The target is a DUF1643 domain-containing protein from Haloferax, and the binder is a helical minibinder of 66 residues.

Target sequence: MFLDAWGFDPRDVDDIVVERGDIDGYTEAGAVLSDDEAYRYLLWRVWDPDKPTLTYIMCNPSVGRGTKNDRTLDRCTSIAQANGYGGFVVGNLFARRTPHHETLSEDDDPIGPENDRFLHALCAEAETVVAAWGGIGQKFGRPDDVTAMLDVDFFAIHENRDGSPQHPLYATQGAGLTRWHCDG

Starting binder: GPTVDDIVRWLRENGYHELAKHVNIELGNMPIERALENHLLMPELLPSYTEEEREEIVRRFRRRYM

This is the structural model for those sequences.
Amino acid sequence: MFLDAWGFDPRDVDDIVVERGDIDGYTEAGAVLSDDEAYRYLLWRVWDPDKPTLTYIMCNPSVGRGTKNDRTLDRCTSIAQANGYGGFVVGNLFARRTPHHETLSEDDDPIGPENDRFLHALCAEAETVVAAWGGIGQKFGRPDDVTAMLDVDFFAIHENRDGSPQHPLYATQGAGLTRWHCDG
Amino acid sequence: GPTVDDIVRWLRENGYHELAKHVNIELGNMPIERALENHLLMPELLPSYTEEEREEIVRRFRRRYM
Repeated sequence: MFLDAWGFDPRDVDDIVVERGDIDGYTEAGAVLSDDEAYRYLLWRVWDPDKPTLTYIMCNPSVGRGTKNDRTLDRCTSIAQANGYGGFVVGNLFARRTPHHETLSEDDDPIGPENDRFLHALCAEAETVVAAWGGIGQKFGRPDDVTAMLDVDFFAIHENRDGSPQHPLYATQGAGLTRWHCDG
Repeated sequence: GPTVDDIVRWLRENGYHELAKHVNIELGNMPIERALENHLLMPELLPSYTEEEREEIVRRFRRRYM
């Protein structure tokens, strides 16, 4: 299964649950959440296990989980497919599950206690890491912290006018990937 | 024809300052019809506006420029 091939065992982390789903179009679907479901640290979708997975880092999770997609995850699927990948993995700047990104600045712990650990593990296994948190995510200080913490070459779907990396919902169907730098 | 820069200018003139900032940053490089068709109507990224408000904004812009 997907996590078995990963060099990190999530069961070694306190207060998390591994959720697995059966979603049409995928051979594997899952997520790692906190016990109280307040945080989502990791999400994956696989449709061809013989191909590599694409890694996305977005702003924060909304309603997508191991058992269901949202519109963002549907778009992530089409982008990964168009670029020759057999699946994708999602991490976030903030692990707090909310559809209301405007509340993150008032949150006591929007990042989540295990998020940096999962981000490191995610990038250690990644062939390609896509920054995808949008202009919305770029307004926080967290992108600077995450890009300094992770020693990887980032890609983006597109670079927005303010230098931020495009959110997948704004991407054209099947968009390509370009190298991206967080120095703007 | 009109561009996304025309949308941004029009939004600023009509007091929609947060929406103008969002459109300028996230949609600034896309063709006008794509920006109007789906992206201004995405509730996940524009929670401050109802669907009706966003549809009315698009209708007013089209009436003015198209």

The site consists largely of loops and short helical stretches. Target residues Ile136, Leu169 and Tyr170 offer hydrophobic surface, while Asn160, Arg161, Arg71 and the backbone around Gly135 offer polar partners. All the complexes described here are models, and the binding outcomes drawn from them are predictions rather than measurements.

## Mutant 1

What happens when G28Y/L45W puts large aromatic side chains into binder helices 2 and 3?

Result: A predicted loss. In the starting design, our first baseline, the Gly28 backbone hydrogen-bonds to target Arg161, and Leu45 nestles against target Ile136, His167, Leu169 and Tyr170. The mutant cannot be placed reliably. Either ring may crowd the interface, but their effects cannot be separated.

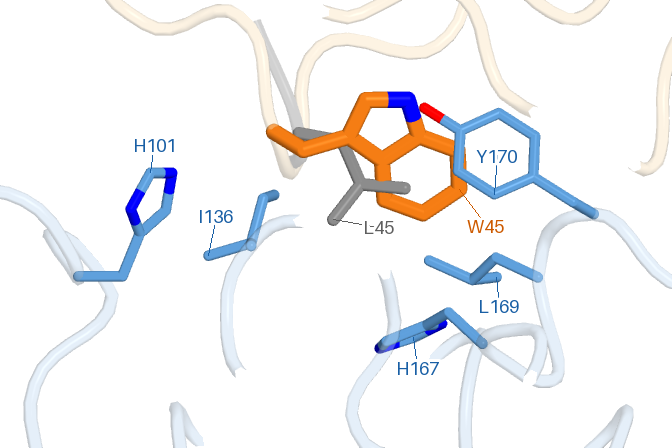
Overlay of L45W near target Ile136, Leu169 and Tyr170, with the old side chain gray, the new one orange and target residues blue. In every panel, a dashed line is a polar contact in that particular model; a bond that most other predictions lack is treated as absent in the text.

## Mutant 2

How does the binder respond to I25L/E26A/R34G/E44W, spread over helices 2 and 3?

Result: It is less likely to bind, by the model, and its position becomes uncertain. Baseline Glu26 hydrogen-bonds to target Asn160 and the backbone of Gly135 and Ile136, which an alanine side chain cannot do. Binder Glu44 forms a salt bridge with target Arg71, while Ile25 and Arg34 rest on target Asp162 and Thr172, respectively. Disturbing any of these could contribute.

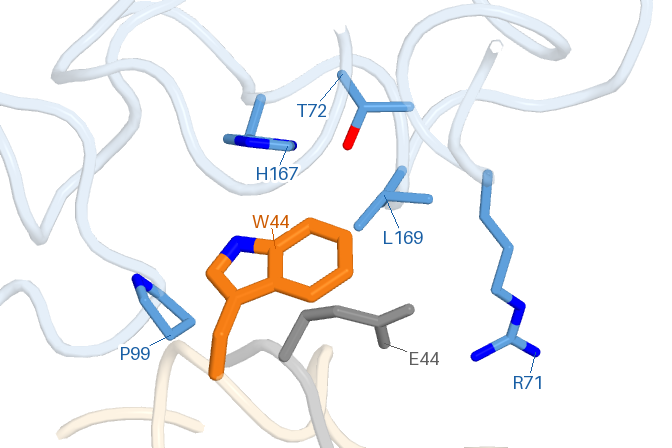
Overlay of E44W near target Arg71, Thr72 and Leu169.

## Mutant 3

What does H39L, a histidine-to-leucine edit in helix 3, do?

Result: A predicted gain, and H39L enters the baseline. His39 lies against target Tyr170, whereas Leu39 has no lasting target contact. Binder Asn38 now meets Tyr170, and Met42 loses its contact with target Leu169. Leucine favors helices, so the benefit may come indirectly, through the stability or seating of helix 3.

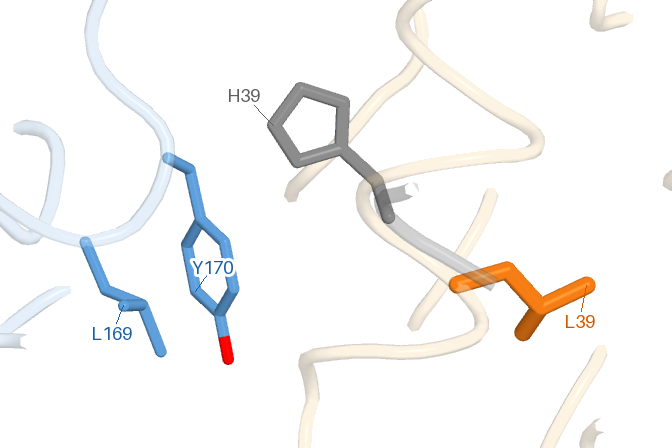
H39L beside target Leu169 and Tyr170.

## Mutant 4

How does a positive charge fare in the loop after helix 2, with M30K?

Result: The model predicts a loss. Met30 only grazes target Gln166 and Tyr170. Lys30 adds a hydrogen bond to the Tyr170 backbone, but binder Arg34 comes away from target Thr172. The new bond may not repay the cost of stripping water from a charged group.

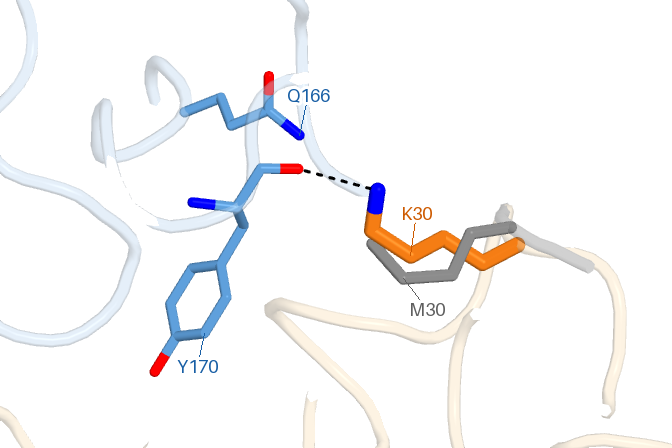
M30K beside target Gln166 and Tyr170.

## Mutant 5

What if E26Q/G28Q places two glutamines in helix 2?

Result: A predicted loss, with no dependable bound arrangement. Glu26 hydrogen-bonds to the target backbone at Gly135 and Ile136, where a neutral amide may serve less well than a carboxylate. A side chain at position 28 could also disturb that residue's backbone bond to target Arg161.

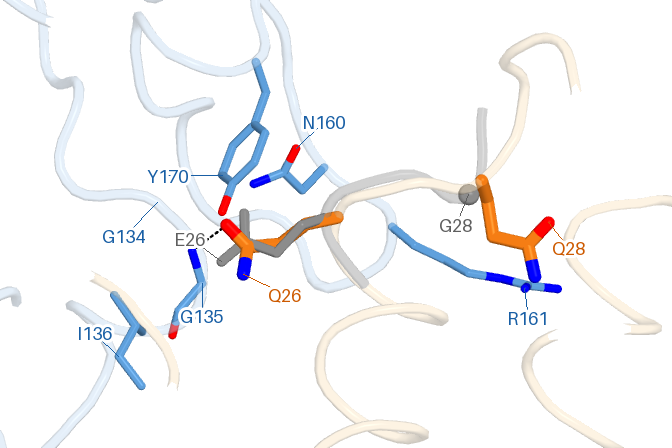
E26Q/G28Q near target Gly135, Ile136, Asn160 and Arg161.

## Mutant 6

H22E/I25L adds an acid and moves a side-chain branch in helix 2. Which way does the prediction go?

Result: This mutant is less likely to bind, by the model. In the baseline, His22 leans on target Ile136 and Ile25 on target Asp162. A charge may be unwelcome beside Ile136, or leucine may fit less well, but the modelled complex is too uncertain to say.

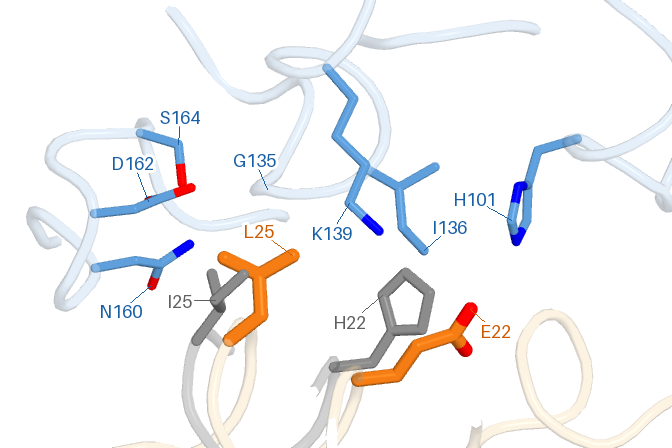
H22E/I25L near target Ile136, Lys139 and Asp162.

## Mutant 7

What comes of making helix 3 more polar with P43H/L45N?

Result: A large predicted loss, and the binder finds no clear placement. Leu45 touches target Ile136 in this baseline, a hydrophobic contact that asparagine probably replaces poorly. Pro43 has no regular target partner, though replacing it could alter the helix's shape.

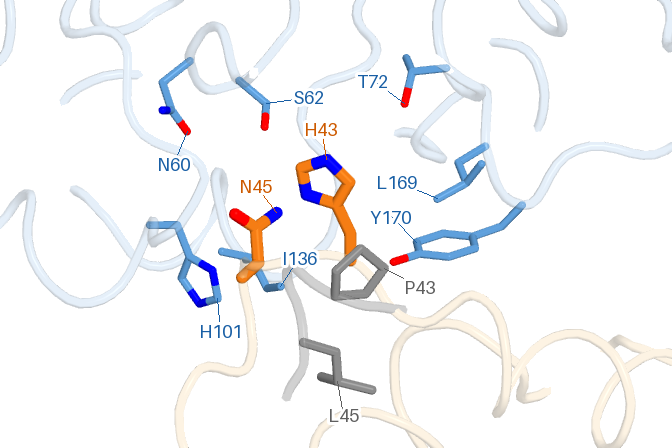
Overlay of P43H/L45N near target Ile136, Leu169 and Tyr170.

## Mutant 8

What about L45I/P47G, which reshapes a side chain in helix 3 and loosens the following loop?

Result: Binding is more likely, by the model, and both edits are carried forward. Ile45 does not keep leucine's contact with target Ile136, and binder Arg34 leaves target Thr172. Pro47 brushes target Glu102, and Gly47 does little more, skimming His100 as well. These contacts do not explain the gain.

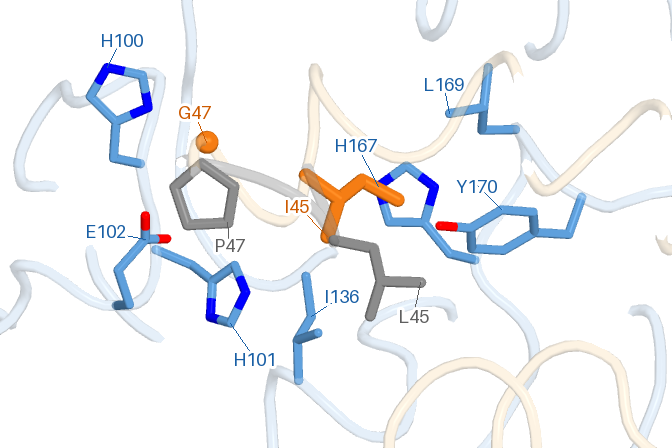
Overlay of L45I/P47G near target His100, Glu102 and Ile136.

## Mutant 9

How does L27Y, trading leucine for an aromatic ring in helix 2, turn out?

Result: The predicted loss is large. Leu27 sits against target Tyr170, and with tyrosine the model cannot settle on a complex. This single edit suggests that the space suits a compact aliphatic group better than a longer, hydroxyl-tipped ring.

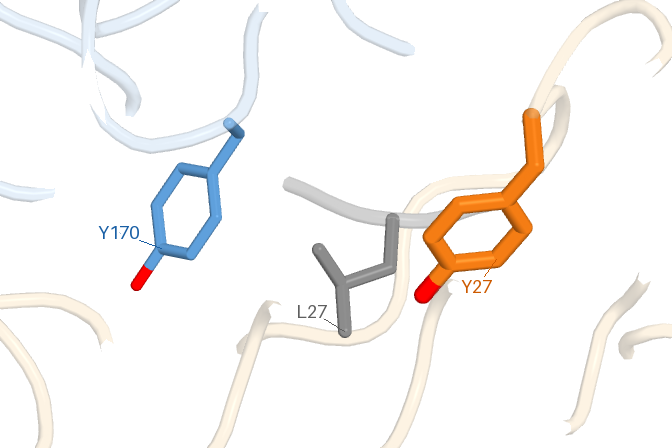
Overlay of L27Y beside target Tyr170.

## Mutant 10

E26D/E33D shortens one acid in helix 2 and another in helix 3. What follows?

Result: The mutant is far less likely to bind, by the model, and has no trustworthy placement. Glu26 hydrogen-bonds to target Gly135, Ile136 and Asn160, while Glu33 has no consistent target contact. It is tempting to blame the shorter reach at position 26, but aspartate is also a poorer helix former, so either edit could matter.

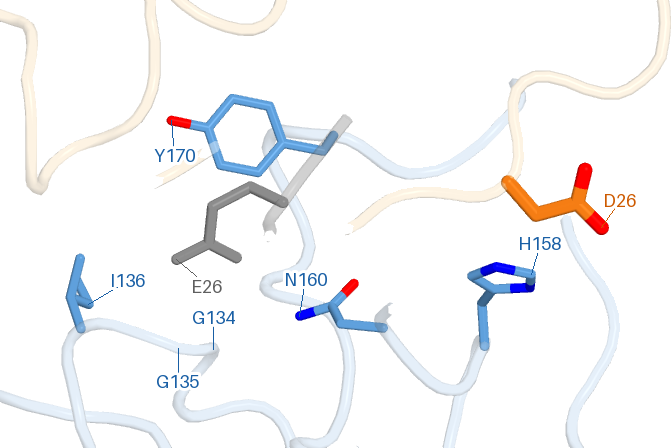
Overlay of E26D near target Gly135, Ile136 and Asn160.

## Mutant 11

What does reversing a charge in helix 3 with E44R do?

Result: It brings a predicted loss. Glu44 has no persistent target contact in this baseline. Arg44 hydrogen-bonds to both the side chain and backbone of target Asn60, and binder His22 picks up target Ile136. The added contacts leave the loss unexplained, a reminder that extra bonds need not improve a design.

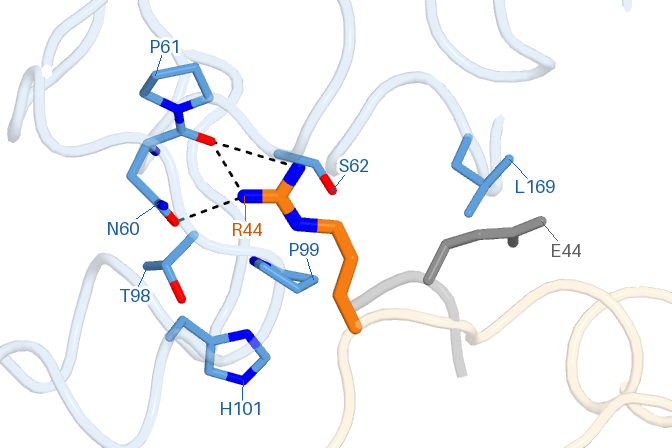
E44R near target Asn60, Pro61 and Ser62.

## Mutant 12

How does L46M, a hydrophobic swap in the loop after helix 3, compare?

Result: Predicted binding is essentially unchanged, and the baseline keeps Leu46. Neither side chain engages the target steadily, which may be why the swap matters so little.

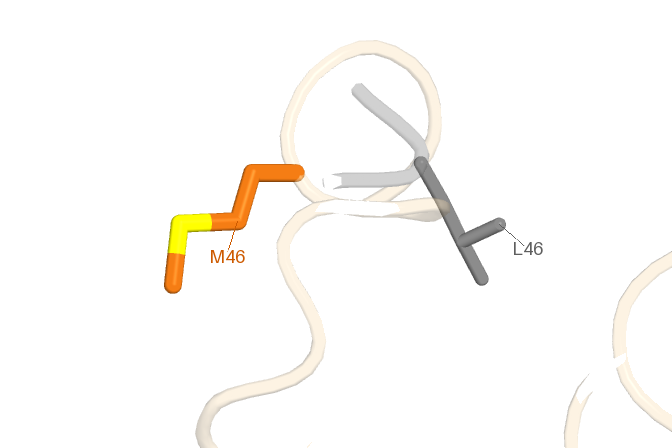
Overlay of L46M, with no target residue close enough to draw.

## Mutant 13

What is the combined effect of E26Q/N38I/E44A/G47N, reaching from helix 2 to the loop after helix 3?

Result: A large predicted loss, leaving the complex poorly defined. Glu26 again loses the charge at its hydrogen bonds with target Gly135, Ile136 and Asn160, and Asn38, which rests on target Tyr170, is replaced. Glu44 and Gly47 have little contact to lose. That makes the first two edits the likelier causes, though neither is isolated.

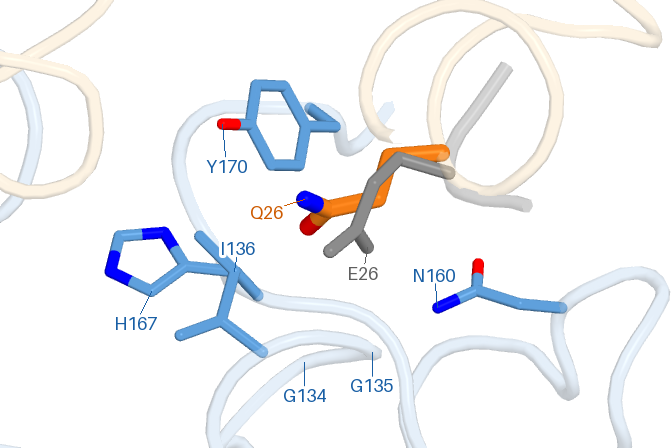
E26Q near target Gly135, Ile136 and Asn160.

## Mutant 14

What happens when E26D/R54L pairs a shorter acid in helix 2 with a leucine in helix 4?

Result: A large predicted gain, and both edits join the baseline. Asp26 keeps the hydrogen bonds to target Asn160 and the Gly135 backbone and still touches Tyr170, but gives up Gly134 and Ile136. Binder Glu44 now meets target Arg71 and bonds to the Thr72 backbone, despite the like charge of nearby Asp70. Position 54 has no stable target contact before or after.

Mutant 10 carries E26D on the same baseline with the opposite outcome, so the accompanying edit matters. Leu54 may act through the binder's own fold.

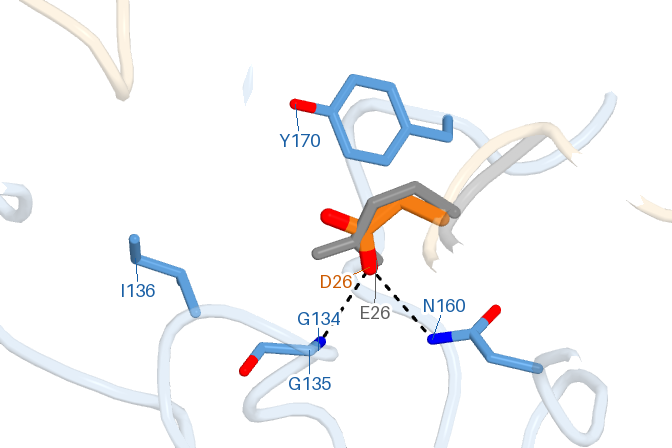
E26D near target Gly135, Asn160 and Tyr170.

## Mutant 15

Where does N29H/N38Y/E44N/E51L lead, with edits in the loop after helix 2 and in helices 3 and 4?

Result: By the model, binding is far less likely. Asn29 and Asn38 hydrogen-bond to the target backbone at Glu159 and Tyr170, respectively, whereas His29 and Tyr38 merely lie against His158 and Tyr170. Asn44 loses the bonds that Glu44 makes to target Arg71 and Thr72, and position 51 loses a faint contact with Arg71. Binder His22 gains target Ile136 as Met30 leaves Tyr170. The missing hydrogen bonds plausibly account for much of the loss.

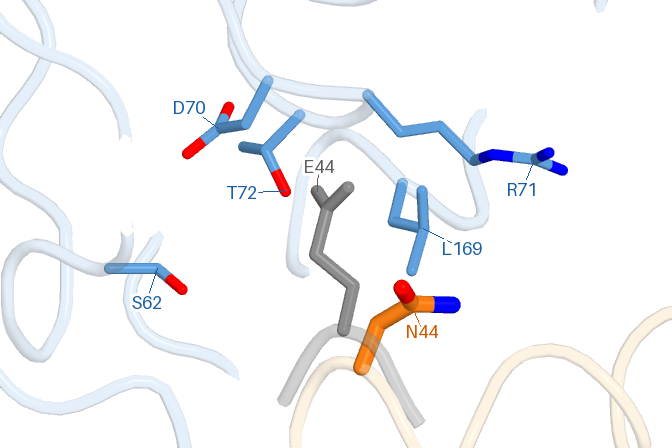
E44N near target Asp70, Arg71 and Thr72.

## Mutant 16

W10F/L41A/I45L/G47P trims side chains in helices 1 and 3 and restores the starting residues at 45 and 47. How does it fare?

Result: The model predicts a gain, making this the baseline. Pro47 rests on target His100, replacing Gly47's backbone hydrogen bonds to Pro99 and Glu102. Ala41 retains leucine's contacts with target Arg71 and Leu169. Leu45 meets target Ile136, His167, Leu169 and Tyr170, as Ile45 also does by this stage, and neither residue at position 10 holds a target contact. A stiffer loop or a better fit may help, but no single edit can take the credit.

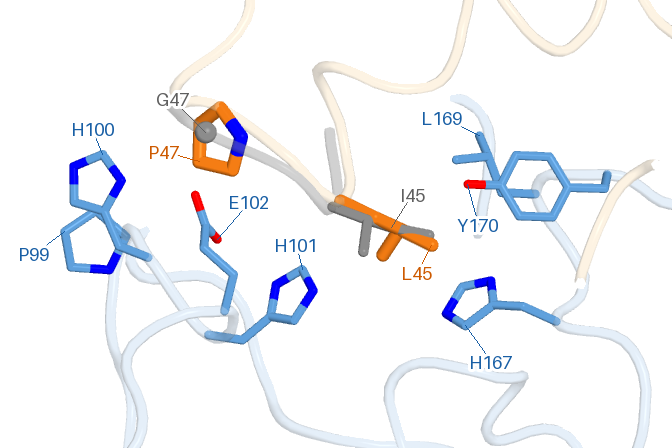
I45L/G47P near target His100, Glu102, Leu169 and Tyr170.

## What the target wants

Mutant 16 is the best design overall, with a large predicted gain over the start. Its net edits are W10F/E26D/H39L/L41A/R54L.

Final binder: GPTVDDIVRFLRENGYHELAKHVNIDLGNMPIERALENLLAMPELLPSYTEEELEEIVRRFRRRYM

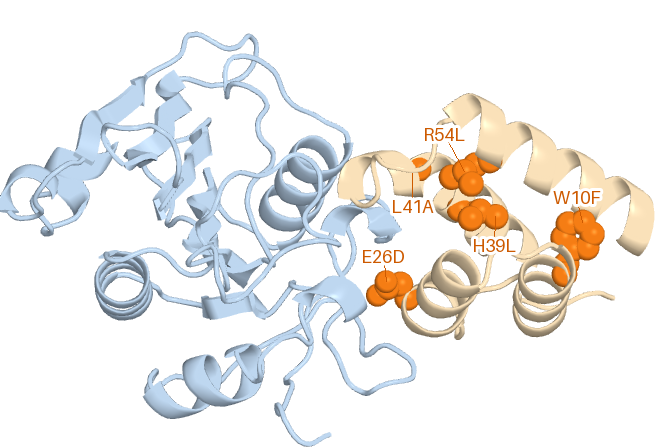
The whole final complex, with the target pale blue, the binder pale orange and side chains that differ from the start as orange spheres.

The predictions favor a binder that surrounds target Tyr170 and its hydrophobic neighbors with moderately sized side chains. Binder Leu27, Met30, Met42 and Leu45 all touch that ring, Leu45 also reaches Ile136, and a small alanine at 41 suffices beside Leu169.

Around this patch, they favor well-placed polar groups. An acid at binder position 26, aspartate in the best design, bonds to target Gly135 and Asn160. Binder Asp5, Asn24 and the backbone of Ile25 and Gly28 hold target Arg161. Asn29 and Asn38 bond to the target backbone, Glu44 engages target Arg71 and Thr72, and Pro47 and Ser48 meet target His100 and Glu102. Most of these preferences rest on modelled contacts or grouped edits.

Single edits give the clearest guidance: the predictions prefer leucine to histidine at binder position 39, and disfavor tyrosine at 27, lysine at 30 and arginine at 44. More tentatively, they argue against neutralizing position 26, enlarging Gly28, or putting a very bulky or polar side chain at 45.